Nanobody design against an HPt domain-containing protein from Marispirochaeta aestuarii

Target sequence: METPFNQSMLQEIYEGDTDLFMELMEMVQNRVFDDMEEIRTLIRRNEHRQLRHKVHQTKSMLVSIAAGPSVSAAENLEAAVREGRDAEYSSLFSSLVFEIRALIAYYKEGNWRSHF

Starting nanobody sequence: QVQLVESGGGLVQAGGSLRLSCTASGRAEGFPLVAWFRQAPGKERDRVSAISWPLGLTWYHDSVKGRFTISRDNAKNTVYLQMNSLKPEDTAVYYCAAFEYPGGHLTRADAYWGQGTQVTVSS

In silico complex, binder last:
Amino acid sequence: METPFNQSMLQEIYEGDTDLFMELMEMVQNRVFDDMEEIRTLIRRNEHRQLRHKVHQTKSMLVSIAAGPSVSAAENLEAAVREGRDAEYSSLFSSLVFEIRALIAYYKEGNWRSHF
Amino acid sequence: QVQLVESGGGLVQAGGSLRLSCTASGRAEGFPLVAWFRQAPGKERDRVSAISWPLGLTWYHDSVKGRFTISRDNAKNTVYLQMNSLKPEDTAVYYCAAFEYPGGHLTRADAYWGQGTQVTVSS
Repeated sequence: METPFNQSMLQEIYEGDTDLFMELMEMVQNRVFDDMEEIRTLIRRNEHRQLRHKVHQTKSMLVSIAAGPSVSAAENLEAAVREGRDAEYSSLFSSLVFEIRALIAYYKEGNWRSHF
Repeated sequence: QVQLVESGGGLVQAGGSLRLSCTASGRAEGFPLVAWFRQAPGKERDRVSAISWPLGLTWYHDSVKGRFTISRDNAKNTVYLQMNSLKPEDTAVYYCAAFEYPGGHLTRADAYWGQGTQVTVSS
């Protein structure tokens, strides 16, 4: 079963430095759901350029914390936006929200520490 | 194809300053996370500072907090480390590293490392 974080990437990036990881996670937790609401609004209004930009920023934030499944979901949405595949936006966005919720729940449980 | 090049190292007296640069080439986009590391002879490599995008989080090891400042110039694809109030214990080879997921594959992370730049702080 795949965890919400890529464990080998966490080890390589942070080399056991939980303080840096926790600071980044705090910033993500304080911002990510506001970003999801912004993306939802941009999809509803079909604001292609701003949607592309916001999804790209969200993906980059998720990469910095090695959030593998969330990065994949963000990449799928980003590709659909880049290619104008409007019919897929809602389902791909829902997948992204699901993975982000799983990520936050897992982080709060504390089990991620066993992989540092 | 991606290359990181550090510059700005040298010899400086204690209390002096240096500014290191890390410039990425072979890639149009910046990296979500860039960090400076240092390694003194016979010691393990330590993370000195890091900067993220788009949040702009800056992080500093306690030993350099208040003396070093990390910043980024996106137009030049360059990350800087301003080092003030240098001490002999800051003597090391300094490396920058940048991290990404290659091609969306989540089972492997790419880390790109520069060749390093020597910083020597004399008393």

The site is mostly helical, and residues are numbered sequentially along each chain rather than by an antibody scheme. The binder's CDR2 covers the target's Leu20, Leu24, Met27 and Met61, CDR1 lies near His56, Ser60 and Val63, and CDR3 spans Met9, Ile13 and Val71. Framework residues Arg45 and Arg47 form salt bridges with the target's loop residues Glu15 and Asp17. All structures and binding outcomes here come from computation rather than experiment. Each step alters the working design, the best binder so far, and substitutions always name binder residues.

Step 1 makes Pro54Asn and Leu55Met in CDR2. The proline touches the target's Gln57, Ser60 and Met61, and the leucine touches Met27, Arg31 and Met61. With this pair, binding is expected to decrease relative to the starting design, which is retained. The variant cannot be placed reliably on the target, so contacts offer no explanation.

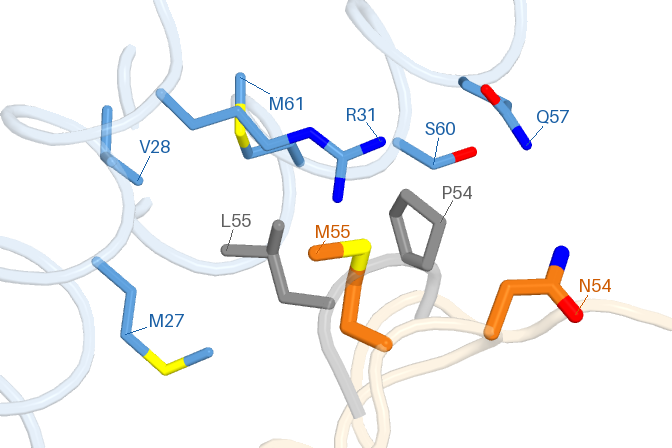
Pro54Asn and Leu55Met overlaid on the earlier pose, with old side chains gray, new ones orange and target residues, including Met27, Gln57 and Met61, blue. In every panel, a dashed line is a polar contact in that particular model; some don't hold up in repeat predictions, and the text doesn't count them.

Step 2 combines Pro32Asn in CDR1 with Phe99Trp in CDR3. Pro32 rests against the target's Ser60 and Val63, and Phe99 against Glu12 and Ile13. Once both are made, the modelled interaction is undermined, and they are dropped. No dependable pose emerges. Added polarity at 32 or added bulk at 99 could be responsible.

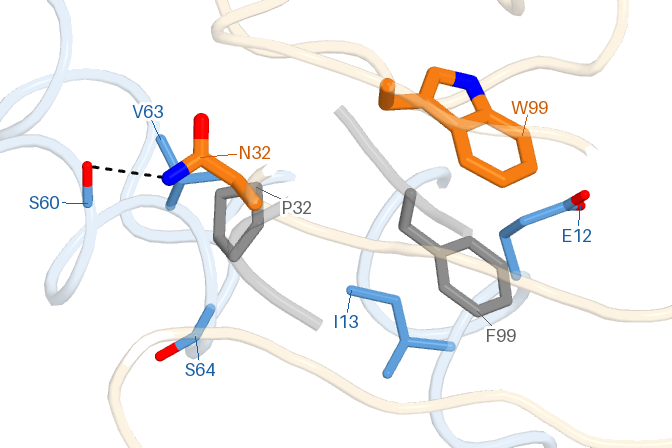
Pro32Asn and Phe99Trp with target Glu12, Ile13, Ser60 and Val63.

Step 3 makes Trp59Phe in CDR2 and Thr107Tyr in CDR3. The tryptophan contacts the target's Asp17 and Leu20, while the threonine grazes Asn6 and Ser8. Bearing these substitutions, the binder is predicted to bind with about unchanged strength, so the working design stands. Phe59 meets Tyr14 and Leu20, Tyr107 only brushes Asn6, and binder Leu106 loses its backbone hydrogen bond to Asn6. Small gains and losses may cancel.

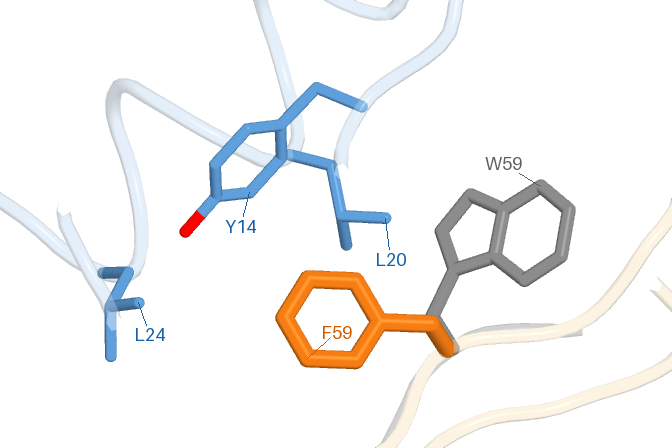
Trp59Phe near target Tyr14, Leu20 and Leu24, with the old binder overlaid on the new pose.

Step 4 pairs Gly56Asp, at a CDR2 position with no consistent target contact, with Thr107Leu, at the threonine skimming the target's Asn6 and Ser8. In comparison to the working design, this binder shows a gain in predicted affinity, and both substitutions are carried forward. Asp56 still has no regular partner. The backbone hydrogen bond to Asn6 passes from Leu106 to Leu107, and binder Phe37 leaves Glu15. CDR3 may sit better, but neither substitution can be credited alone.

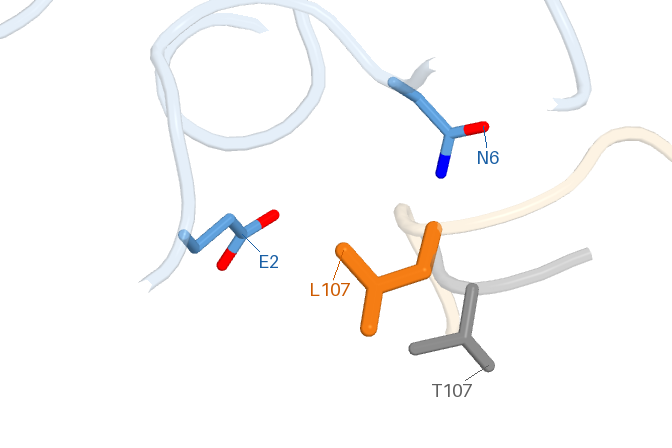
Thr107Leu with target Glu2 and Asn6.

Step 5 tries Leu55Phe, where the leucine now lies against the target's Met27, Val28, Arg31 and Met61. The substitution sharply weakens predicted affinity and is set aside. The model finds no convincing placement. One possibility is that the loop, as it stands, cannot accommodate a rigid ring here.

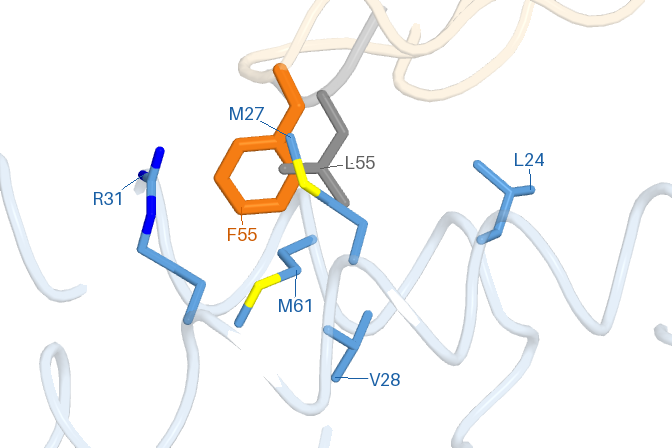
Leu55Phe with target Met27, Val28, Arg31 and Met61.

Step 6 makes Leu57Phe in CDR2, replacing a leucine that contacts the target's Glu23, Leu24 and Met27. Binding is expected to increase, and the variant becomes the working design. Phe57 keeps all three partners and adds Leu20. The broader ring probably covers more of this largely nonpolar helix face.

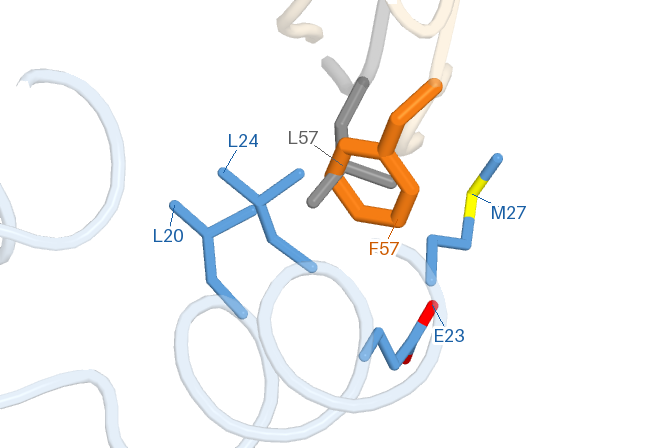
Leu57Phe with target Leu20, Glu23, Leu24 and Met27.

Step 7 combines Pro54Ser with Arg108Lys in CDR3. The proline touches the target's Gln57 and Met61, and the arginine lightly brushes Asn6, Ser8, Met9 and Glu12. Once these are made, the computed interaction is badly undermined, and neither is kept. Ser54 contacts Ser60 and makes a backbone hydrogen bond to Arg31, while Lys108 has no lasting contact. Binder Phe99 and Ala111 gain Glu12, but Trp53 loses His56 and Gln57, and Pro32 loses Ser64. Those losses may outweigh the gains.

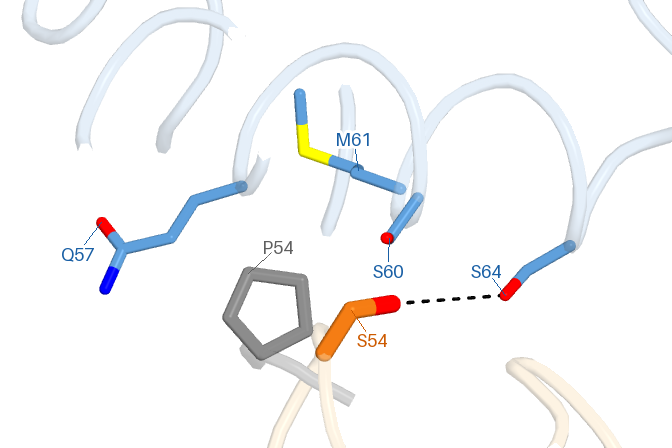
Pro54Ser with target Gln57, Ser60, Met61 and Ser64.

Step 8 makes Phe57Arg and Phe99Met. The first ring covers the target's Leu20, Glu23, Leu24 and Met27, and the second touches Ile13. Bearing both substitutions, the binder is predicted to bind far less strongly, and the rings stay. The pose is unresolved. Arginine could in principle pair with Glu23, but a charge probably suits the neighboring leucines poorly, and the change at 99 may also contribute.

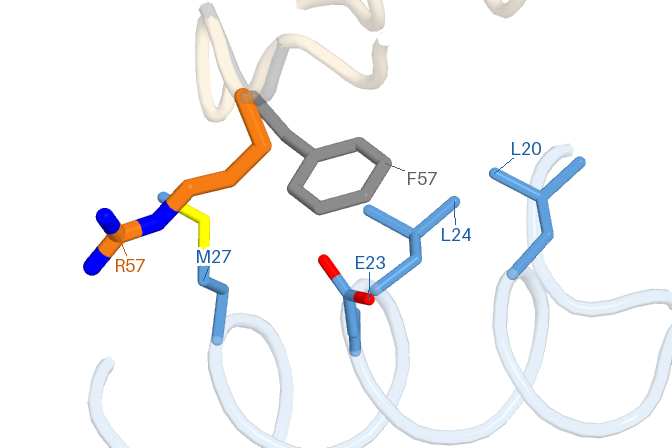
Phe57Arg overlaid on the earlier pose, with target Leu20, Glu23, Leu24 and Met27.

Step 9 makes Leu55Arg and Leu106Ile. Leu55 sits against the target's Met27, Val28, Arg31 and Met61, whereas Leu106 in CDR3 now has no persistent contact. Compared with the working design, the variant shows a loss of predicted affinity and is discarded. It docks differently, with Arg55 hydrogen bonding to the target's Asn30 and Ile106 meeting Tyr14 and Leu20. A positive charge may be unwelcome among the methionines and beside Arg31.

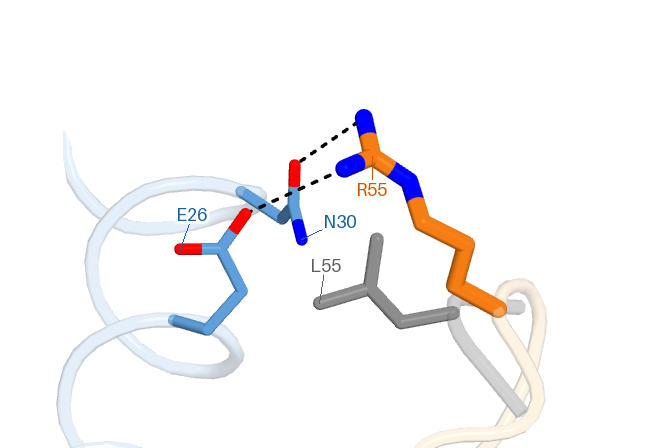
Leu55Arg near target Glu26 and Asn30, with the old binder overlaid on the new pose.

Step 10 revisits Leu55Phe, now with Phe57 nearby and the leucine still touching the target's Met27, Val28, Arg31 and Met61. The substitution greatly weakens predicted affinity, so leucine remains. Phe55 holds three of those partners but misses Val28. Binder Trp59 gains Glu23 while Pro32 loses Ser64. The ring reaches nothing new, which suggests an awkward fit in this version of the loop.

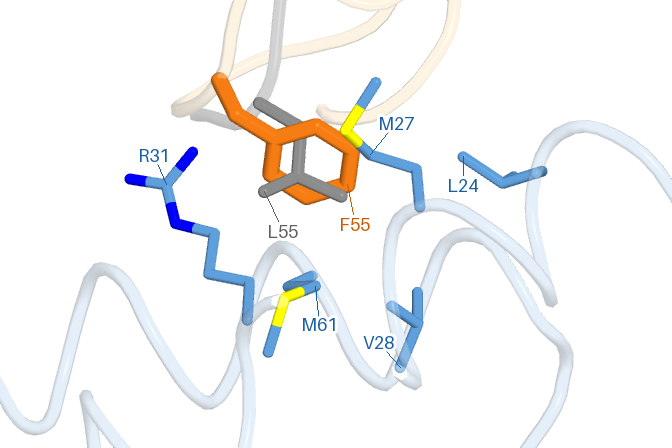
Leu55Phe with target Leu24, Met27, Val28, Arg31 and Met61.

Step 11 combines Pro32Gly and Phe99Arg, replacing residues that touch the target's Ser60, Val63 and Ser64, and its Ile13, respectively. Binding is expected to decrease steeply, and the working design is unchanged. No trustworthy pose is found. Glycine removes a nonpolar side chain and arginine brings charge toward Ile13, either of which could be costly.

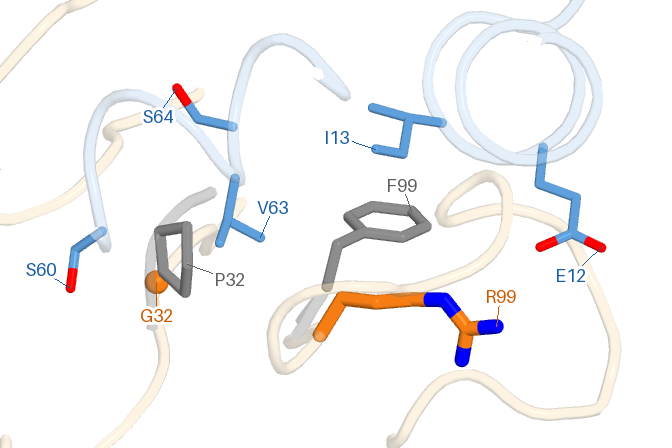
Pro32Gly and Phe99Arg with target Ile13, Ser60, Val63 and Ser64.

Step 12 makes Pro32Gln alone, at the same contact with the target's Ser60, Val63 and Ser64. Once it is made, the modelled interaction is severely undermined, and proline is retained. Gln32 reaches Ser60 and Val63 but not Ser64, while binder Trp53 loses Gln57 and Leu55 loses Val28. A polar amide seems a poor match beside Val63, and the disturbance appears to spread into CDR2.

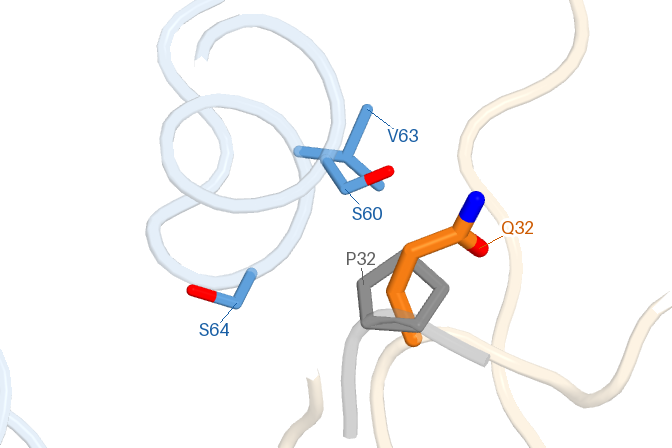
Pro32Gln with target Ser60, Val63 and Ser64.

Step 13 tries Trp59Phe by itself, with the tryptophan now resting on the target's Leu20. Bearing this substitution, the binder is predicted to bind less strongly, so Trp59 stays. Phe59 still touches Leu20, and binder Pro32 loses Ser64. The contacts explain little here. The level result in step 3 involved a second substitution and an earlier design.

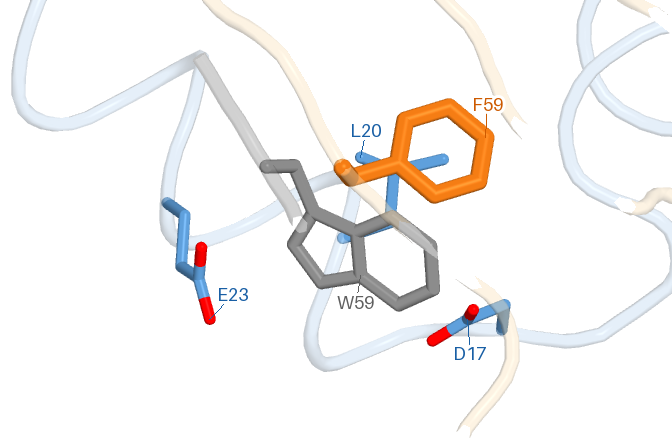
Trp59Phe with target Asp17, Leu20 and Glu23.

Step 14 makes Pro32Phe, again replacing the proline against the target's Ser60, Val63 and Ser64. In comparison to the working design, this binder shows a large gain in predicted affinity and takes its place. Phe32 gives up Ser60, keeps Val63 and Ser64, and reaches Ile13. Binder Tyr101 and the Gly104 backbone gain hydrogen bonds to Glu75, and Trp59 gains Glu23. In exchange, Glu29 loses its hydrogen bond to His56, and Trp53 leaves His56 and Gln57. The ring probably bridges Ile13 and Val63 with a nonpolar reach that proline, glycine, asparagine and glutamine lack.

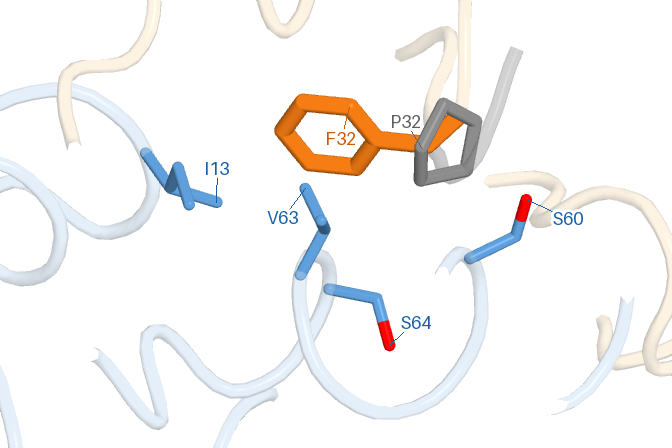
Pro32Phe with target Ile13, Ser60, Val63 and Ser64.

Step 15 makes Ala109Val in CDR3, where alanine touches the target's Glu12 and Ile13. This leaves predicted affinity about as it is, and alanine is kept. Val109 holds both partners and adds Met9. There seems to be room for a slightly larger side chain, but little reward.

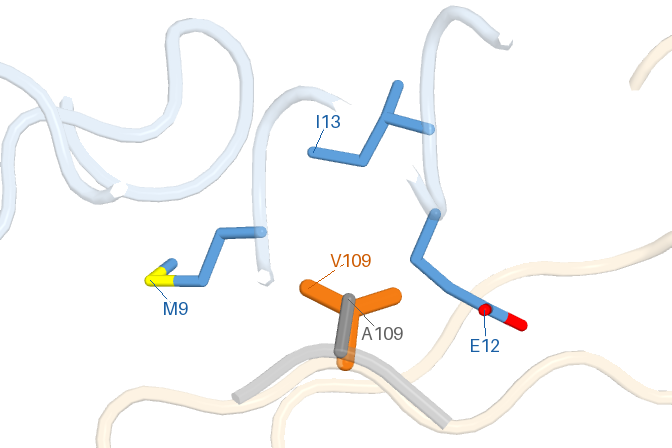
Ala109Val with target Met9, Glu12 and Ile13.

Step 16 combines Phe99Val and Gly104Ile in CDR3. Phe99 contacts the target's Ile13, and the Gly104 backbone hydrogen bonds to Glu75. Binding is expected to fall markedly, and the pair is dropped. The pose is too uncertain to read. Valine may be too short for Ile13, or branched isoleucine may disfavor a backbone shape that glycine allows.

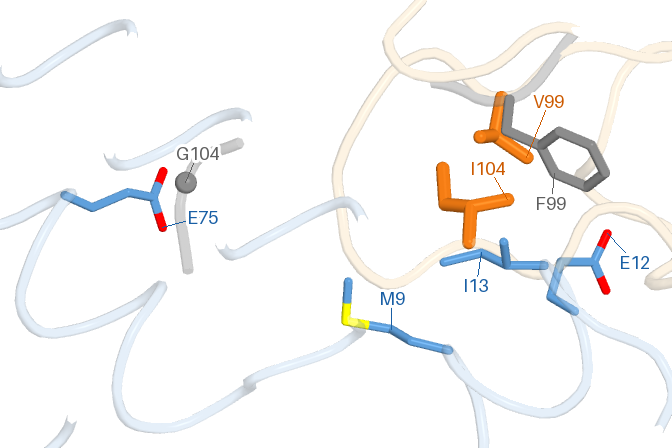
Phe99Val and Gly104Ile overlaid on the earlier pose, with target Met9, Glu12, Ile13 and Glu75.

Step 17 makes Pro54Asn and Leu55Phe together. The proline now touches the target's Gln57 and Ser60, and the leucine Met27 and Met61. Once both are made, the computed interaction is strengthened, and they enter the working design. Asn54 hydrogen bonds to Ser60 and makes a backbone hydrogen bond to Gln57. Phe55 keeps both methionines and adds Leu24, Gln57, Ser60 and Ser64. Both substitutions appeared earlier in variants that fared worse, so context appears to matter. Removing proline may free the loop to seat the ring between the helices, although the arrival of Phe32 could also be what makes room.

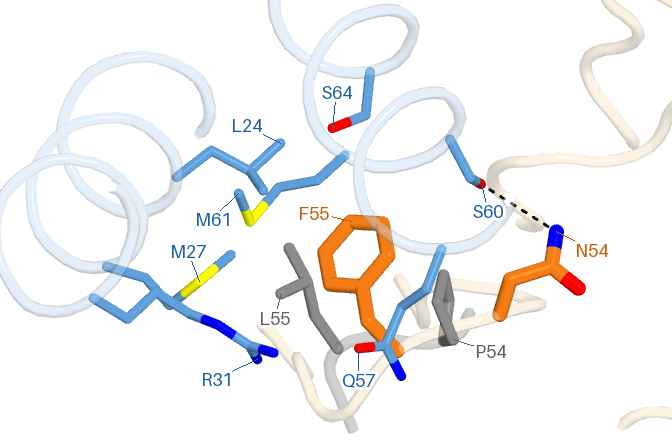
Pro54Asn and Leu55Phe with target Leu24, Met27, Gln57, Ser60, Met61 and Ser64.

Step 18 tries Trp59Lys, replacing a tryptophan that contacts the target's Leu20 and Glu23. Bearing this substitution, the binder is predicted to bind about as strongly as before, and Trp59 is retained. Lys59 keeps both partners, adds Asp19 and forms a salt bridge with Glu23. Charge pairing on this acidic edge may make up for the lost ring surface, which phenylalanine could not do.

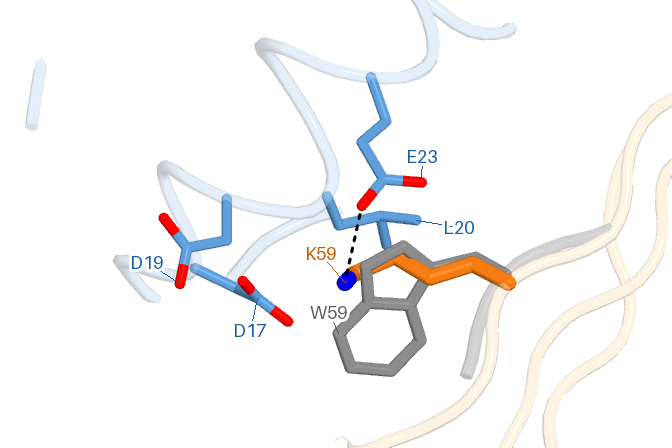
Trp59Lys with target Asp17, Asp19, Leu20 and Glu23.

Step 19 combines Ala50Phe in CDR2 with His105Leu in CDR3. The alanine just grazes the target's Leu20. The histidine lies against Ser72 and Glu75, with a backbone hydrogen bond to Glu75 and a hydrogen bond to Asn76. Compared with the working design, the variant shows a large loss of predicted affinity and is not adopted. The pose shifts, so that Phe50 presses on Leu20, Leu105 only skims Ile13 and binder Leu106 meets Tyr14. Phe32 leaves Ile13, Arg45 loses its salt bridge with Glu15, and Arg47 loses its hydrogen bond to the Ile13 backbone. Crowding at 50 or the missing polar anchor at 105 could cause the shift.

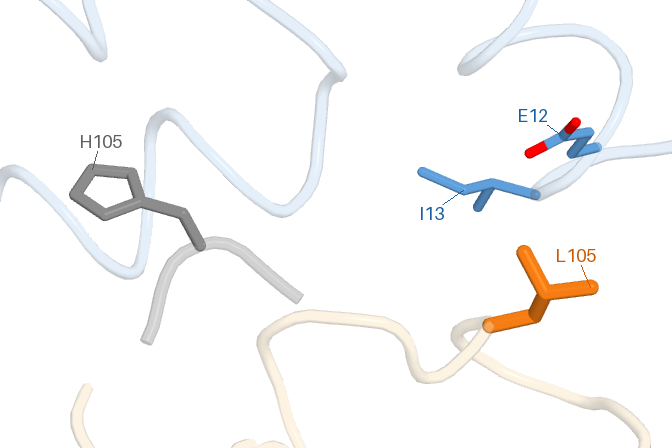
His105Leu near target Glu12 and Ile13, with the old binder overlaid on the new pose.

The best design overall is the one from step 17, carrying Pro32Phe, Pro54Asn, Leu55Phe, Gly56Asp, Leu57Phe and Thr107Leu. It is predicted to bind far better than the start, and its interface is modelled with confidence.

Final sequence: QVQLVESGGGLVQAGGSLRLSCTASGRAEGFFLVAWFRQAPGKERDRVSAISWNFDFTWYHDSVKGRFTISRDNAKNTVYLQMNSLKPEDTAVYYCAAFEYPGGHLLRADAYWGQGTQVTVSS

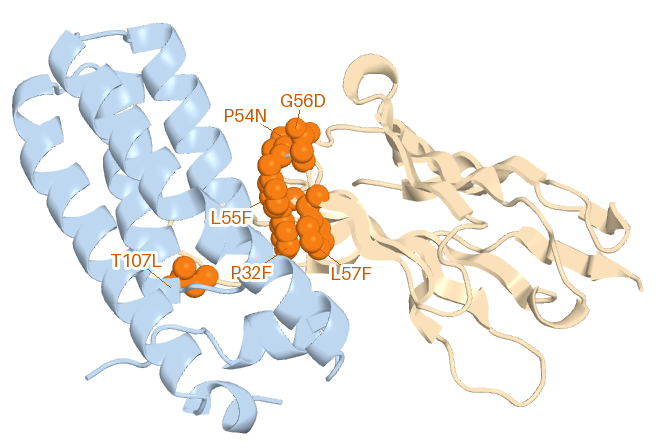
The final complex, with the target pale blue, the binder pale orange and side chains that differ from the start as orange spheres.

For this target, the predictions favor aromatic side chains over the nonpolar center of the site. Binder Phe32 spans the target's Ile13 and Val63, Phe57 covers Leu20, Leu24 and Met27, and Phe99 rests on Ile13. Phe55 fits against Leu24, Met27 and Met61, but is favored only in the design that also has Asn54 and Phe32. Leu107 adds nonpolar contact with Gly68 and Val71.

Around that center, the favored designs supply polar partners. Binder Arg45 and Arg47 pair with the target's Glu15 and Asp17, and Arg47 also bonds to the backbone of Ile13 and Tyr14. Asn54 bonds to Gln57 and Ser60, while Tyr101, Gly104 and His105 hold Glu75, with His105 also reaching Asn76. Position 59 accepts tryptophan or lysine, and position 109 alanine or valine.

The predictions argue against polar residues or glycine at 32, arginine at 55 or 57, phenylalanine at 59, replacing Phe99, bulk at 50 and nonpolar replacements at 104 or 105. Most of these were tried only alongside another substitution, so the firmest cautions concern glutamine at 32, phenylalanine at 59 and phenylalanine at 55 while both prolines remain.